Scientist: The target is a DUF2442 domain-containing protein from the Terrabacteria group.

Target sequence: MTISTSSDALAHPRAATVTVEASSLRVAVEDGREISVPLAWFDWLAKATDDQRRDFTLIGGGAGIWWEALDDGISVPRLFGLPEDI

Starting nanobody, numbered sequentially from its first residue: QVQLQESGGGLVQPGGSLRLSCAASGFTLSTYNMRWYRQAPGEEREFVAFIHRHFGLTNYADSVKGRFTISRDNGKNTLYLQMNSLKPEDTAVYFCVARLPSGAFSWGQGTQVTVSS

Structure prediction before any mutation:
């Protein structure tokens, strides 16, 4: 028996707000969830200046957070332990 | 020594498709953020597509969004660019690019894509 679940029923979180704090990154998702992760998980972000850390853009409709000057980014679904779909 | 070799370019009619390949040697492709750039005659090199080293996070130039797809096959240590709905303005030499730990870019030799009737 194959149980089919809608791909829309799978959580594909989209960032609504991203806040860079002193030692953590806080991501508020459009569905109301929020996650806070240590900046230290991302050494390229932890080594950056405060100005660089705040200079991000949302890509893929909020599926990704991109720091152009740092040449790196974060997958929002991966923060929730979910498969990526950008 | 880090080496990148593109292939799959050619002549195609408008509206056609091509798939470019970039074989990486001397390093594990999945440990680097990878990019495609292109350069038309007399123009500067232009960003096309990006794929994150650890996640499936991707980004595209506005001019190719919805038409081009970057992907990789870690088992073959190969990066791909699927190009659909090609237009004459897509005519260029396409380069596979890795950003090294030093911050420098390592460029492939390029593969020519020509979109013409």
């Amino acid at each position: 028996m194959t149980i089919s679940t809608s791909s829309d029923a799978l959580a594909h979180p989209r960032a609504a707000t991203v806040t860079v704090e002193a030692s953590s990154l806080r991501v508020a998702v459009e569905d109301g969830r929020e996650i806070s992760v240590p900046l230290a998980w991302f050494d390229w972000l932890a080594k950056a200046t405060d100005d660089q850390r705040r200079d991000f853009t949302l890509i893929g409709g909020g599926a990704g957070i991109w720091w152009e000057a740092l040449d790196d980014g974060i997958s929002v679904p991966r923060l929730f332990g979910l498969p990526e779909d950008i | 020594q880090v080496q990148l070799q593109e292939s799959g370019g050619g002549l195609v009619q408008p509206g056609g498709s091509l798939r470019l390949s970039c074989a990486a040697s001397g390093f594990t492709l999945s440990t680097y953020n990878m990019r495609w750039y292109r350069q038309a005659p007399g123009e500067e090199r232009e960003f096309v597509a990006f794929i994150h080293r650890h996640f499936g996070l991707t980004n595209y130039a506005d001019s190719v969004k919805g038409r081009f797809t970057i992907s990789r096959d870690n088992g073959k240590n190969t990066l791909y660019l699927q190009m659909n709905s090609l237009k004459p303005e897509d005519t260029a030499v396409y380069f596979c690019v890795a950003r090294l730990p030093s911050g420098a870019f390592s460029w492939g030799q390029g593969t020519q894509v020509t979109v013409s009737s």

Every effect on binding discussed here, like every structure, comes from a computer model's prediction, not from a laboratory measurement.

The first variant carries two edits, G56->T in CDR2 and R99->Y in CDR3. Does this pair improve binding to the target?

Colleague: No, it is predicted to make binding worse, so the starting design stays the best so far. In that design, the binder's R99 forms a salt bridge with the target's D71 and lies against it, while G56 hydrogen-bonds to the target's E84 through its own backbone. With both edits, the model finds no clear placement for the binder. Tyrosine has no positive charge to offer D71, which probably matters, but the pair can't be separated here.

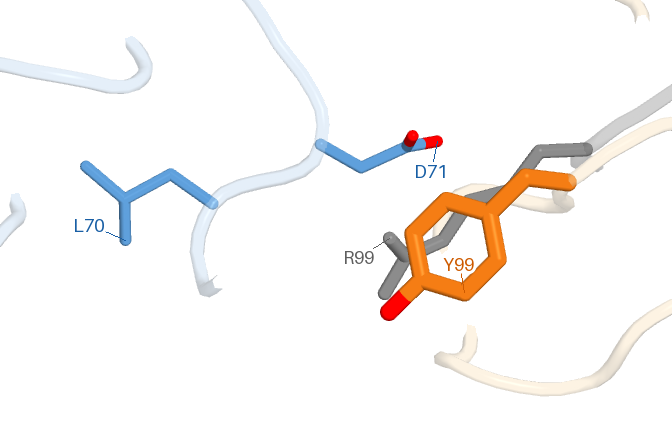
Close-up of R99->Y, with the old side chain in gray, the new one in orange, and the target's L70 and D71 in blue. In every panel, a dashed line is a polar contact in that particular model; the text follows the consensus of the predictions, so the two can differ.

Scientist: Next is a single edit in CDR1, R35->H. Does it hurt or help the binder's binding to the target?

Colleague: It hurts, according to the prediction, and the starting design is kept. R35 makes a salt bridge with the target's D71. With histidine there, the model no longer settles on a reliable pose. A likely reason is charge: histidine is mostly neutral at ordinary pH, so it is a weaker partner for an acid than arginine.

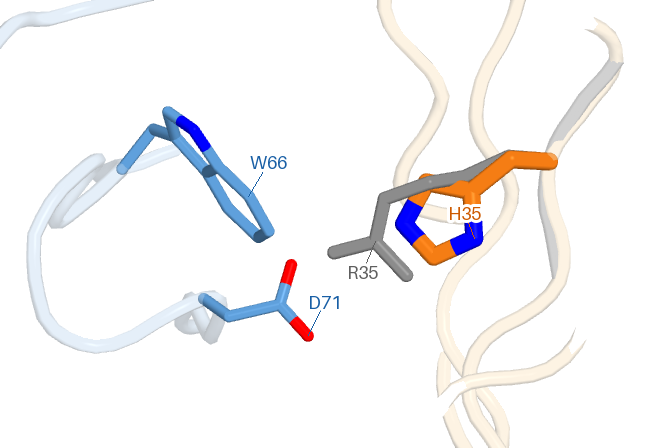
Close-up of R35->H, the variant laid onto the earlier design's pose, with the target's W66 and D71.

Scientist: Now three CDR2 edits together: F50->I, F55->H and L57->S. In which direction do they push binding?

Colleague: Downward, by the model's estimate, so nothing is carried forward. Before the edits, F50 rests on the target's W66, F55 covers S75, R78 and E84, and L57 sits against I59, G64 and G73. Afterwards the binder's position is uncertain and none of those contacts can be relied on. Three hydrophobic side chains become smaller or more polar at once, which plausibly weakens the greasy part of the interface. Which edit does the damage is unknown.

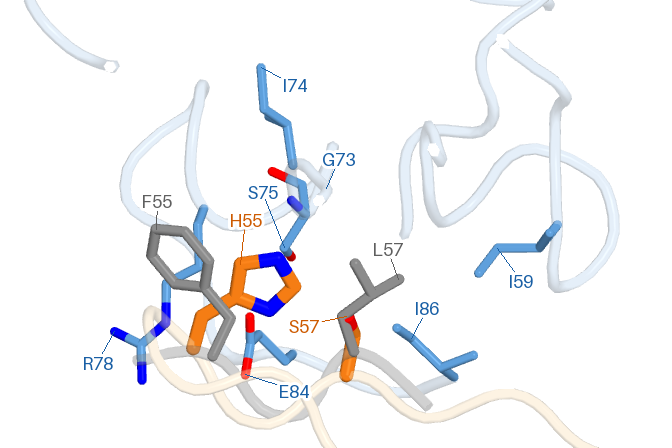
Close-up of L57->S and F55->H, the variant laid onto the earlier design's pose, with the target's I59, G73, I74, S75, R78, E84 and I86.

Scientist: Back to position 35, this time with R35->L. Would you expect it to help this binder engage the target?

Colleague: No, it is expected to hinder engagement, and the starting design remains the best so far. The salt bridge from R35 to the target's D71 is the contact at stake, and the model offers no trustworthy pose once it is gone. Leucine is uncharged and hydrophobic, so it can't pair with an acid, which is probably why it fares no better than histidine in that it, too, falls behind.

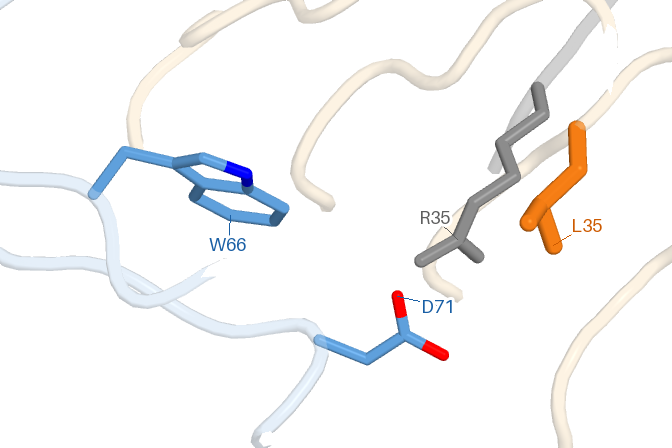
Close-up of R35->L, with the target's W66 and D71.

Scientist: Another CDR2 trio: F55->P, G56->D and L57->N. Does this variant show enhanced affinity over the best design so far?

Colleague: No, its predicted affinity is diminished, and it is set aside. The edits replace F55, which covers S75, R78 and E84 on the target; G56, whose backbone bonds to E84; and L57, which packs against I59, G64 and G73. No dependable arrangement replaces them. One plausible contributor is G56->D, which puts a negative charge beside the target's acidic E84, though the three effects can't be told apart.

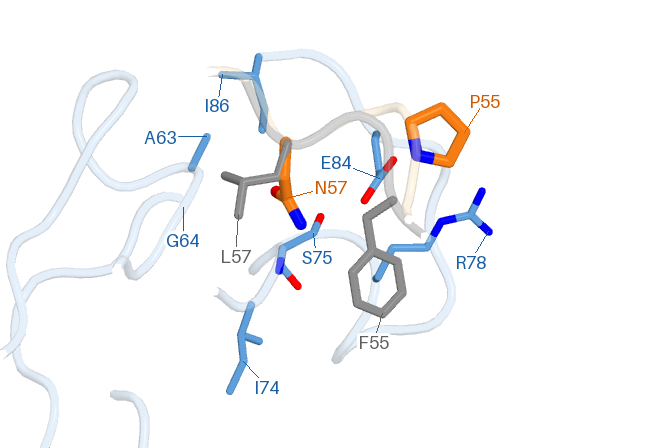
Close-up of L57->N and F55->P, the variant laid onto the earlier design's pose, with the target's A63, G64, I74, S75, R78, E84 and I86.

Scientist: A single CDR2 edit now, R53->Y. Does it improve binding to the target?

Colleague: No, the prediction is that it makes binding worse, and arginine stays. R53 forms a salt bridge with the target's D72. Tyrosine brings an aromatic ring but no positive charge, and the modelled pose becomes unreliable. Since this is the only edit, the loss can be put down to it, and the missing charge is the likeliest reason.

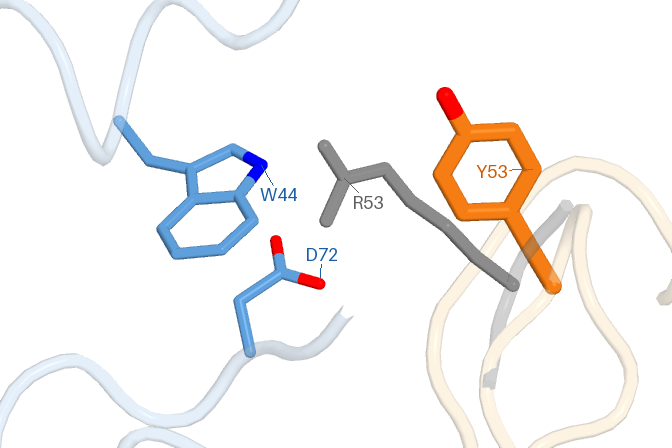
Close-up of R53->Y, with the target's W44 and D72.

Scientist: What about H52->V, R53->K and F55->D together, all in CDR2? Do they hurt or help the binder's binding to the target?

Colleague: Neither: predicted binding is about the same, so the starting design is kept. H52 bonds to D72 and to the backbone of G73, but V52 only grazes those two residues. K53 keeps the positive charge yet finds no steady partner, where R53 had D72. D55 lies against the target's R78 but brings its negative charge near E84, and G56 loses its backbone bond to E84. On contacts alone I would expect a loss, so they don't explain this result.

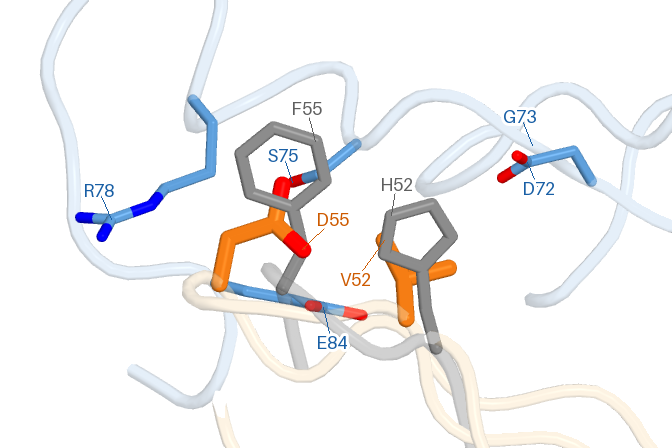
Close-up of F55->D and H52->V, with the target's D72, G73, S75, R78 and E84.

Scientist: Next come R53->Y, G56->H and L57->V, again in CDR2. In which direction do they push binding?

Colleague: Downward, in the prediction, and none of them is adopted. R53's salt bridge with D72, G56's backbone bond to E84 and L57's packing on I59, G64 and G73 all give way to a pose the model can't pin down. R53->Y is already unfavorable by itself, so the lost charge probably contributes. What the other two edits add is unclear.

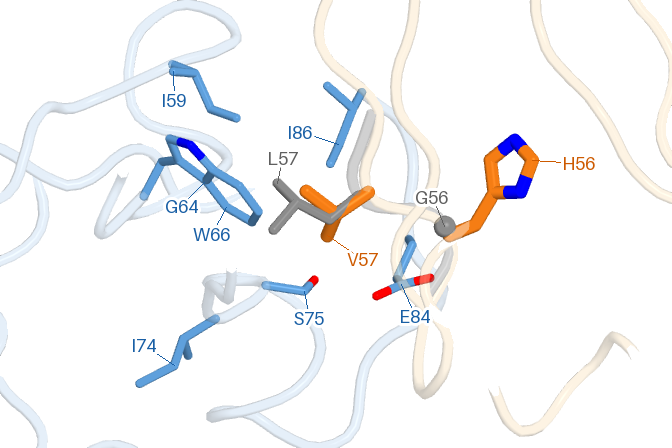
Close-up of L57->V and G56->H, the variant laid onto the earlier design's pose, with the target's I59, G64, W66, I74, S75, E84 and I86.

Scientist: Here are two positions we haven't touched: H54->K in CDR2 and F105->Y in CDR3. Would you expect them to help this binder engage the target?

Colleague: No, the pair is predicted to hinder engagement, and the starting design stands. Neither H54 nor F105 has a steady contact with the target to begin with, and the variant's own pose is too uncertain to show new ones. The contacts therefore give no explanation. The result does show that residues away from the direct contacts can't be assumed free to change.

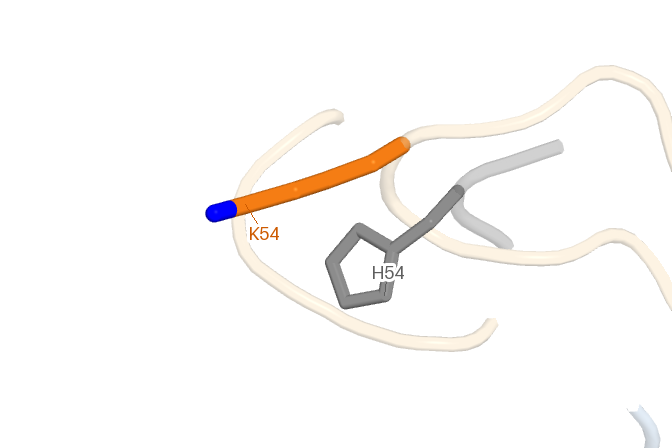
Close-up of H54->K, with no target residue close enough to be drawn.

Scientist: Now R53->Y is paired with T58->V, both in CDR2. Does this variant show enhanced affinity over the best design so far?

Colleague: No, the model gives it diminished affinity, and the starting design is still the one to build on. R53 again gives up its salt bridge with the target's D72. T58 has only slight contact with I59 and I86, and no firm pose shows what V58 does instead. The loss of positive charge at 53 is the likely common thread with the earlier variants, while the effect of T58->V stays hidden.

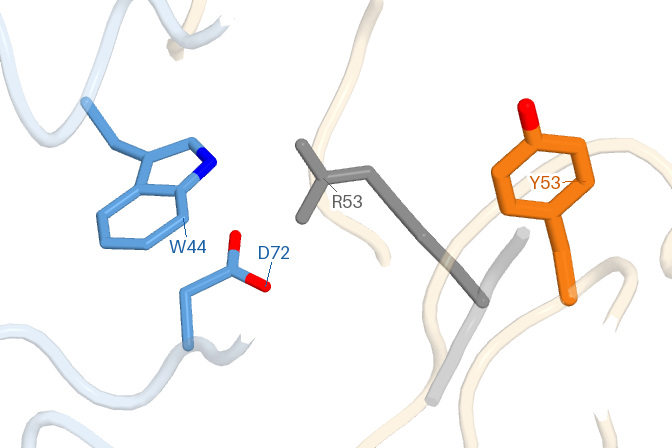
Close-up of R53->Y, with the target's W44 and D72.

Scientist: Three edits again: N33->T in CDR1, with F55->H and G56->N in CDR2. Do they improve binding to the target?

Colleague: Yes, predicted binding improves, and all three are carried forward. N33 had bonded to the backbone of D71, whereas T33 lies against the target's W66. F55 had packed on S75, R78 and E84; H55 now hydrogen-bonds to R78 and E84. N56 keeps the backbone bond to E84. Elsewhere, R35 gains a salt bridge with E68, F50 reaches I59 and H52 reaches W66, while R99 loses its salt bridge with D71. A polar side chain at 55 plausibly suits the charged pair R78 and E84, but the credit belongs to the set.

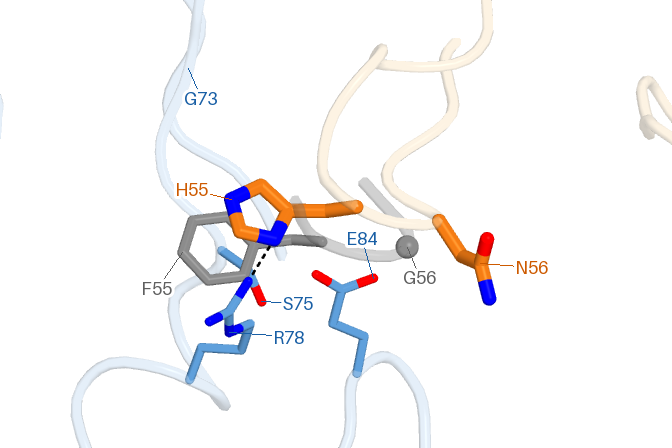
Close-up of F55->H and G56->N, with the target's G73, S75, R78 and E84.

Scientist: On that new best design, R99->Y is tried alone. Does it hurt or help the binder's binding to the target?

Colleague: It hurts, and by a large margin in the prediction, so R99 stays. In this design R99 bonds to the backbone of the target's E68 and packs on D71. With tyrosine, the model loses any confident placement. Arginine's positive charge probably suits this acidic patch, and tyrosine can't supply it. Here no second edit shares the blame.

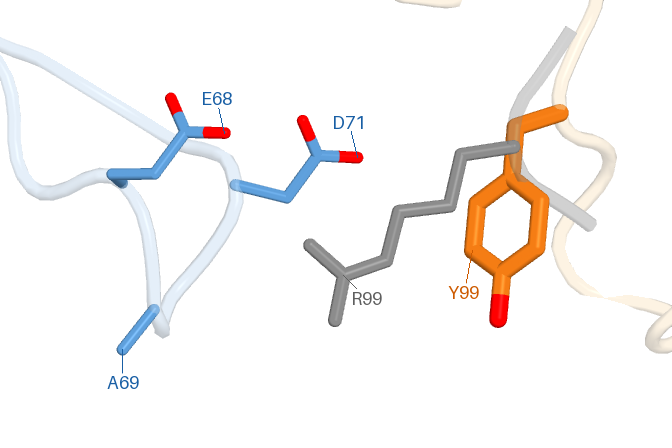
Close-up of R99->Y, with the target's E68, A69 and D71.

Scientist: Now T33->N, H52->A and H55->F. In which direction do they push binding?

Colleague: Downward, the model suggests, so T33, H52 and H55 are retained. N33 bonds to D72 instead of packing on W66. A52 scarcely meets D72, where H52 had packed on W66 and D72 and bonded to D72. F55 rests on R78 but drops the hydrogen bonds to R78 and E84. R99 regains its salt bridge with D71, yet R53 loses its own links to D71 and F50 leaves I59. Alanine's small size probably accounts for the thin contact at 52, but the overall loss belongs to the trio.

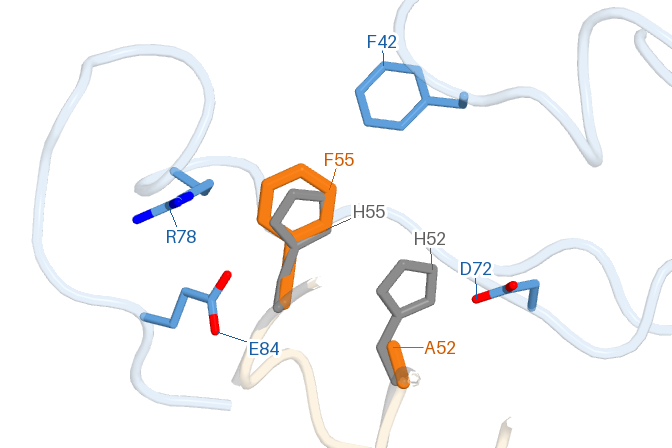
Close-up of H55->F and H52->A, the old binder laid onto the new pose, with the target's F42, D72, R78 and E84.

Scientist: Position 52 once more, with H52->V alone. Would you expect it to help this binder engage the target?

Colleague: Yes, it is predicted to help, and V52 is carried forward. H52 had packed on W66 and D72 and bonded to D72; V52 keeps only the packing on W66. R53 also gives up its bond to D71's backbone and its salt bridge with D71, and packs on D72 instead. So the gain comes despite fewer polar contacts. A hydrophobic side chain against tryptophan is a reasonable explanation, though not a complete one.

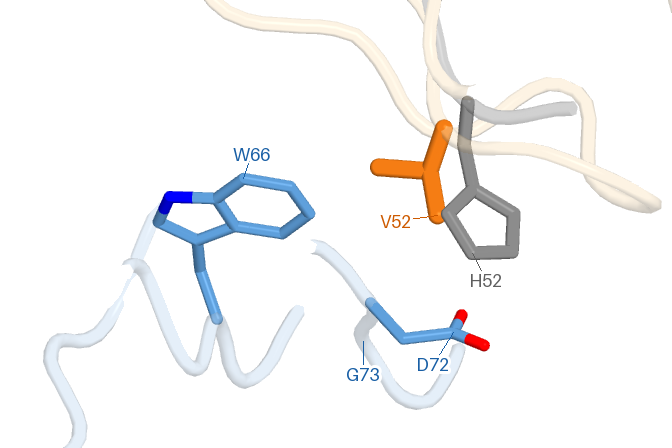
Close-up of H52->V, with the target's W66, D72 and G73.

Scientist: With V52 in place, the next edit is T33->I in CDR1. Does this variant show enhanced affinity over the best design so far?

Colleague: No, predicted affinity is strongly diminished, and threonine stays. T33 packs on the target's W66. One might guess that a greasier residue would do this better, but the model finds no convincing pose with I33. Isoleucine is bulkier and lacks threonine's hydroxyl, and either difference could be responsible.

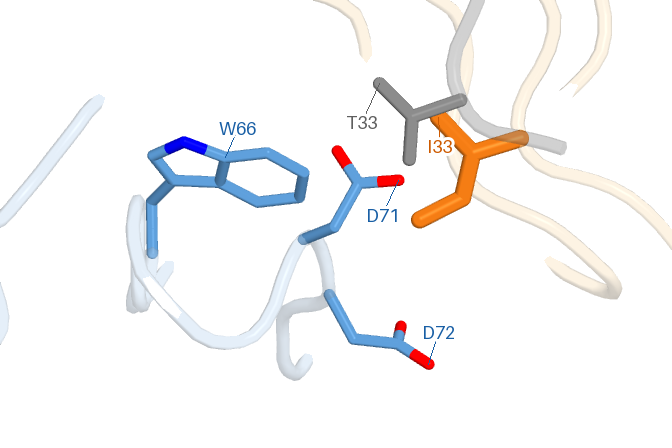
Close-up of T33->I, with the target's W66, D71 and D72.

Scientist: Now R35->Y in CDR1 together with N59->E in CDR2. Do they improve binding to the target?

Colleague: Yes, the prediction is better, and both edits are kept. R35's salt bridge with D71 disappears, and Y35 only brushes W66. E59 packs on the target's I59, as N59 did. Meanwhile T33 gains a hydrogen bond to D71, and R53 trades its packing on D72 for a salt bridge with D71 and a bond to that residue's backbone. R53 can supply the positive charge that D71 loses from R35, which may be why losing R35 is tolerated here. How much each edit contributes is unknown.

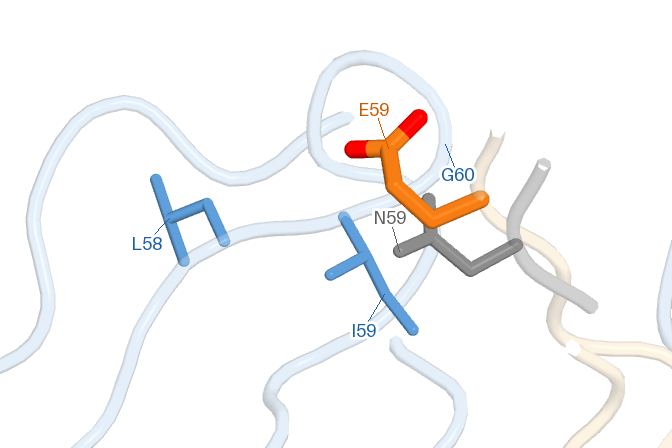
Close-up of N59->E, with the target's L58, I59 and G60.

Scientist: On this design, T33->N, N56->G and T58->L are combined. Do they hurt or help the binder's binding to the target?

Colleague: They hurt, with a large predicted drop, and none is kept. T33 packs on W66 and bonds to D71, N56 holds E84 through its backbone, and T58 shares a backbone-to-backbone hydrogen bond with the target's G60. None of these survives in a pose worth trusting. T58->L puts a larger hydrophobic side chain in place of a small polar one, which may disturb that stretch, but the three edits can't be untangled.

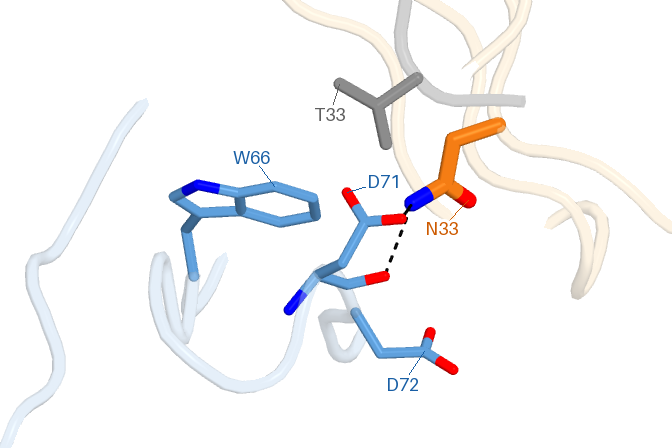
Close-up of T33->N, with the target's W66, D71 and D72.

Scientist: Which design comes out best overall, and how does it differ from the start?

Colleague: The best is the variant with R35->Y and N59->E, built on the earlier gains. Against the start it carries N33->T, R35->Y, H52->V, F55->H, G56->N and N59->E, and its predicted binding is far better.

Final design: QVQLQESGGGLVQPGGSLRLSCAASGFTLSTYTMYWYRQAPGEEREFVAFIVRHHNLTEYADSVKGRFTISRDNGKNTLYLQMNSLKPEDTAVYFCVARLPSGAFSWGQGTQVTVSS

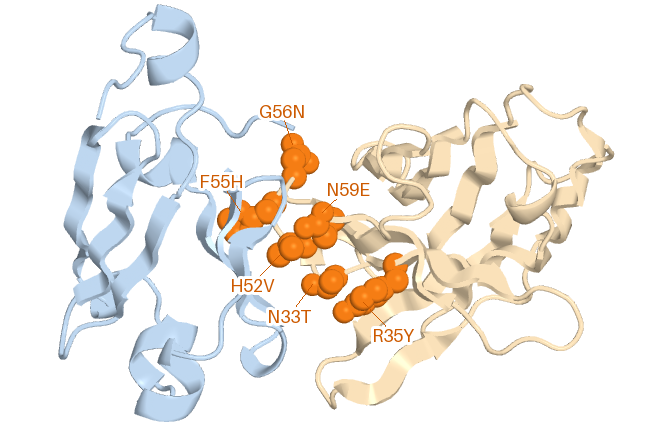
The whole final complex, with the target in pale blue, the binder in pale orange, and the side chains that differ from the start as orange spheres.

Scientist: So what does this target want from a binder?

Colleague: The predictions favor positive charge facing its acidic patch. R53 pairs with D71 and D72, and R99 bonds to the backbone of E68 and packs on D71. Tyrosine is unfavorable at both positions, each time it is tried. Lysine at 53 appears only in a neutral trio, so it remains an open question.

Beside that patch, W66 favors modest, mostly hydrophobic neighbors. F50 and V52 pack on it, and valine at 52 helps when tested alone in the improved design. T33 packs there too and also bonds to D71; isoleucine at 33 is strongly unfavorable.

Near E84, H55 and the backbone of N56 make the contacts. Histidine at 55 appears in both a losing and a winning set, so its value seems to depend on its surroundings. L57 packs on G64 and S75, and every set that replaces it does worse, though never in isolation. T58 is best left alone for the same tentative reason.

Position 35 depends on context: histidine and leucine each hurt the starting design, while tyrosine is accepted later, alongside E59. The things to avoid are removing the arginines at 53 and 99, adding bulk at 33, and assuming that a residue without contacts, such as H54 or F105, is free to change.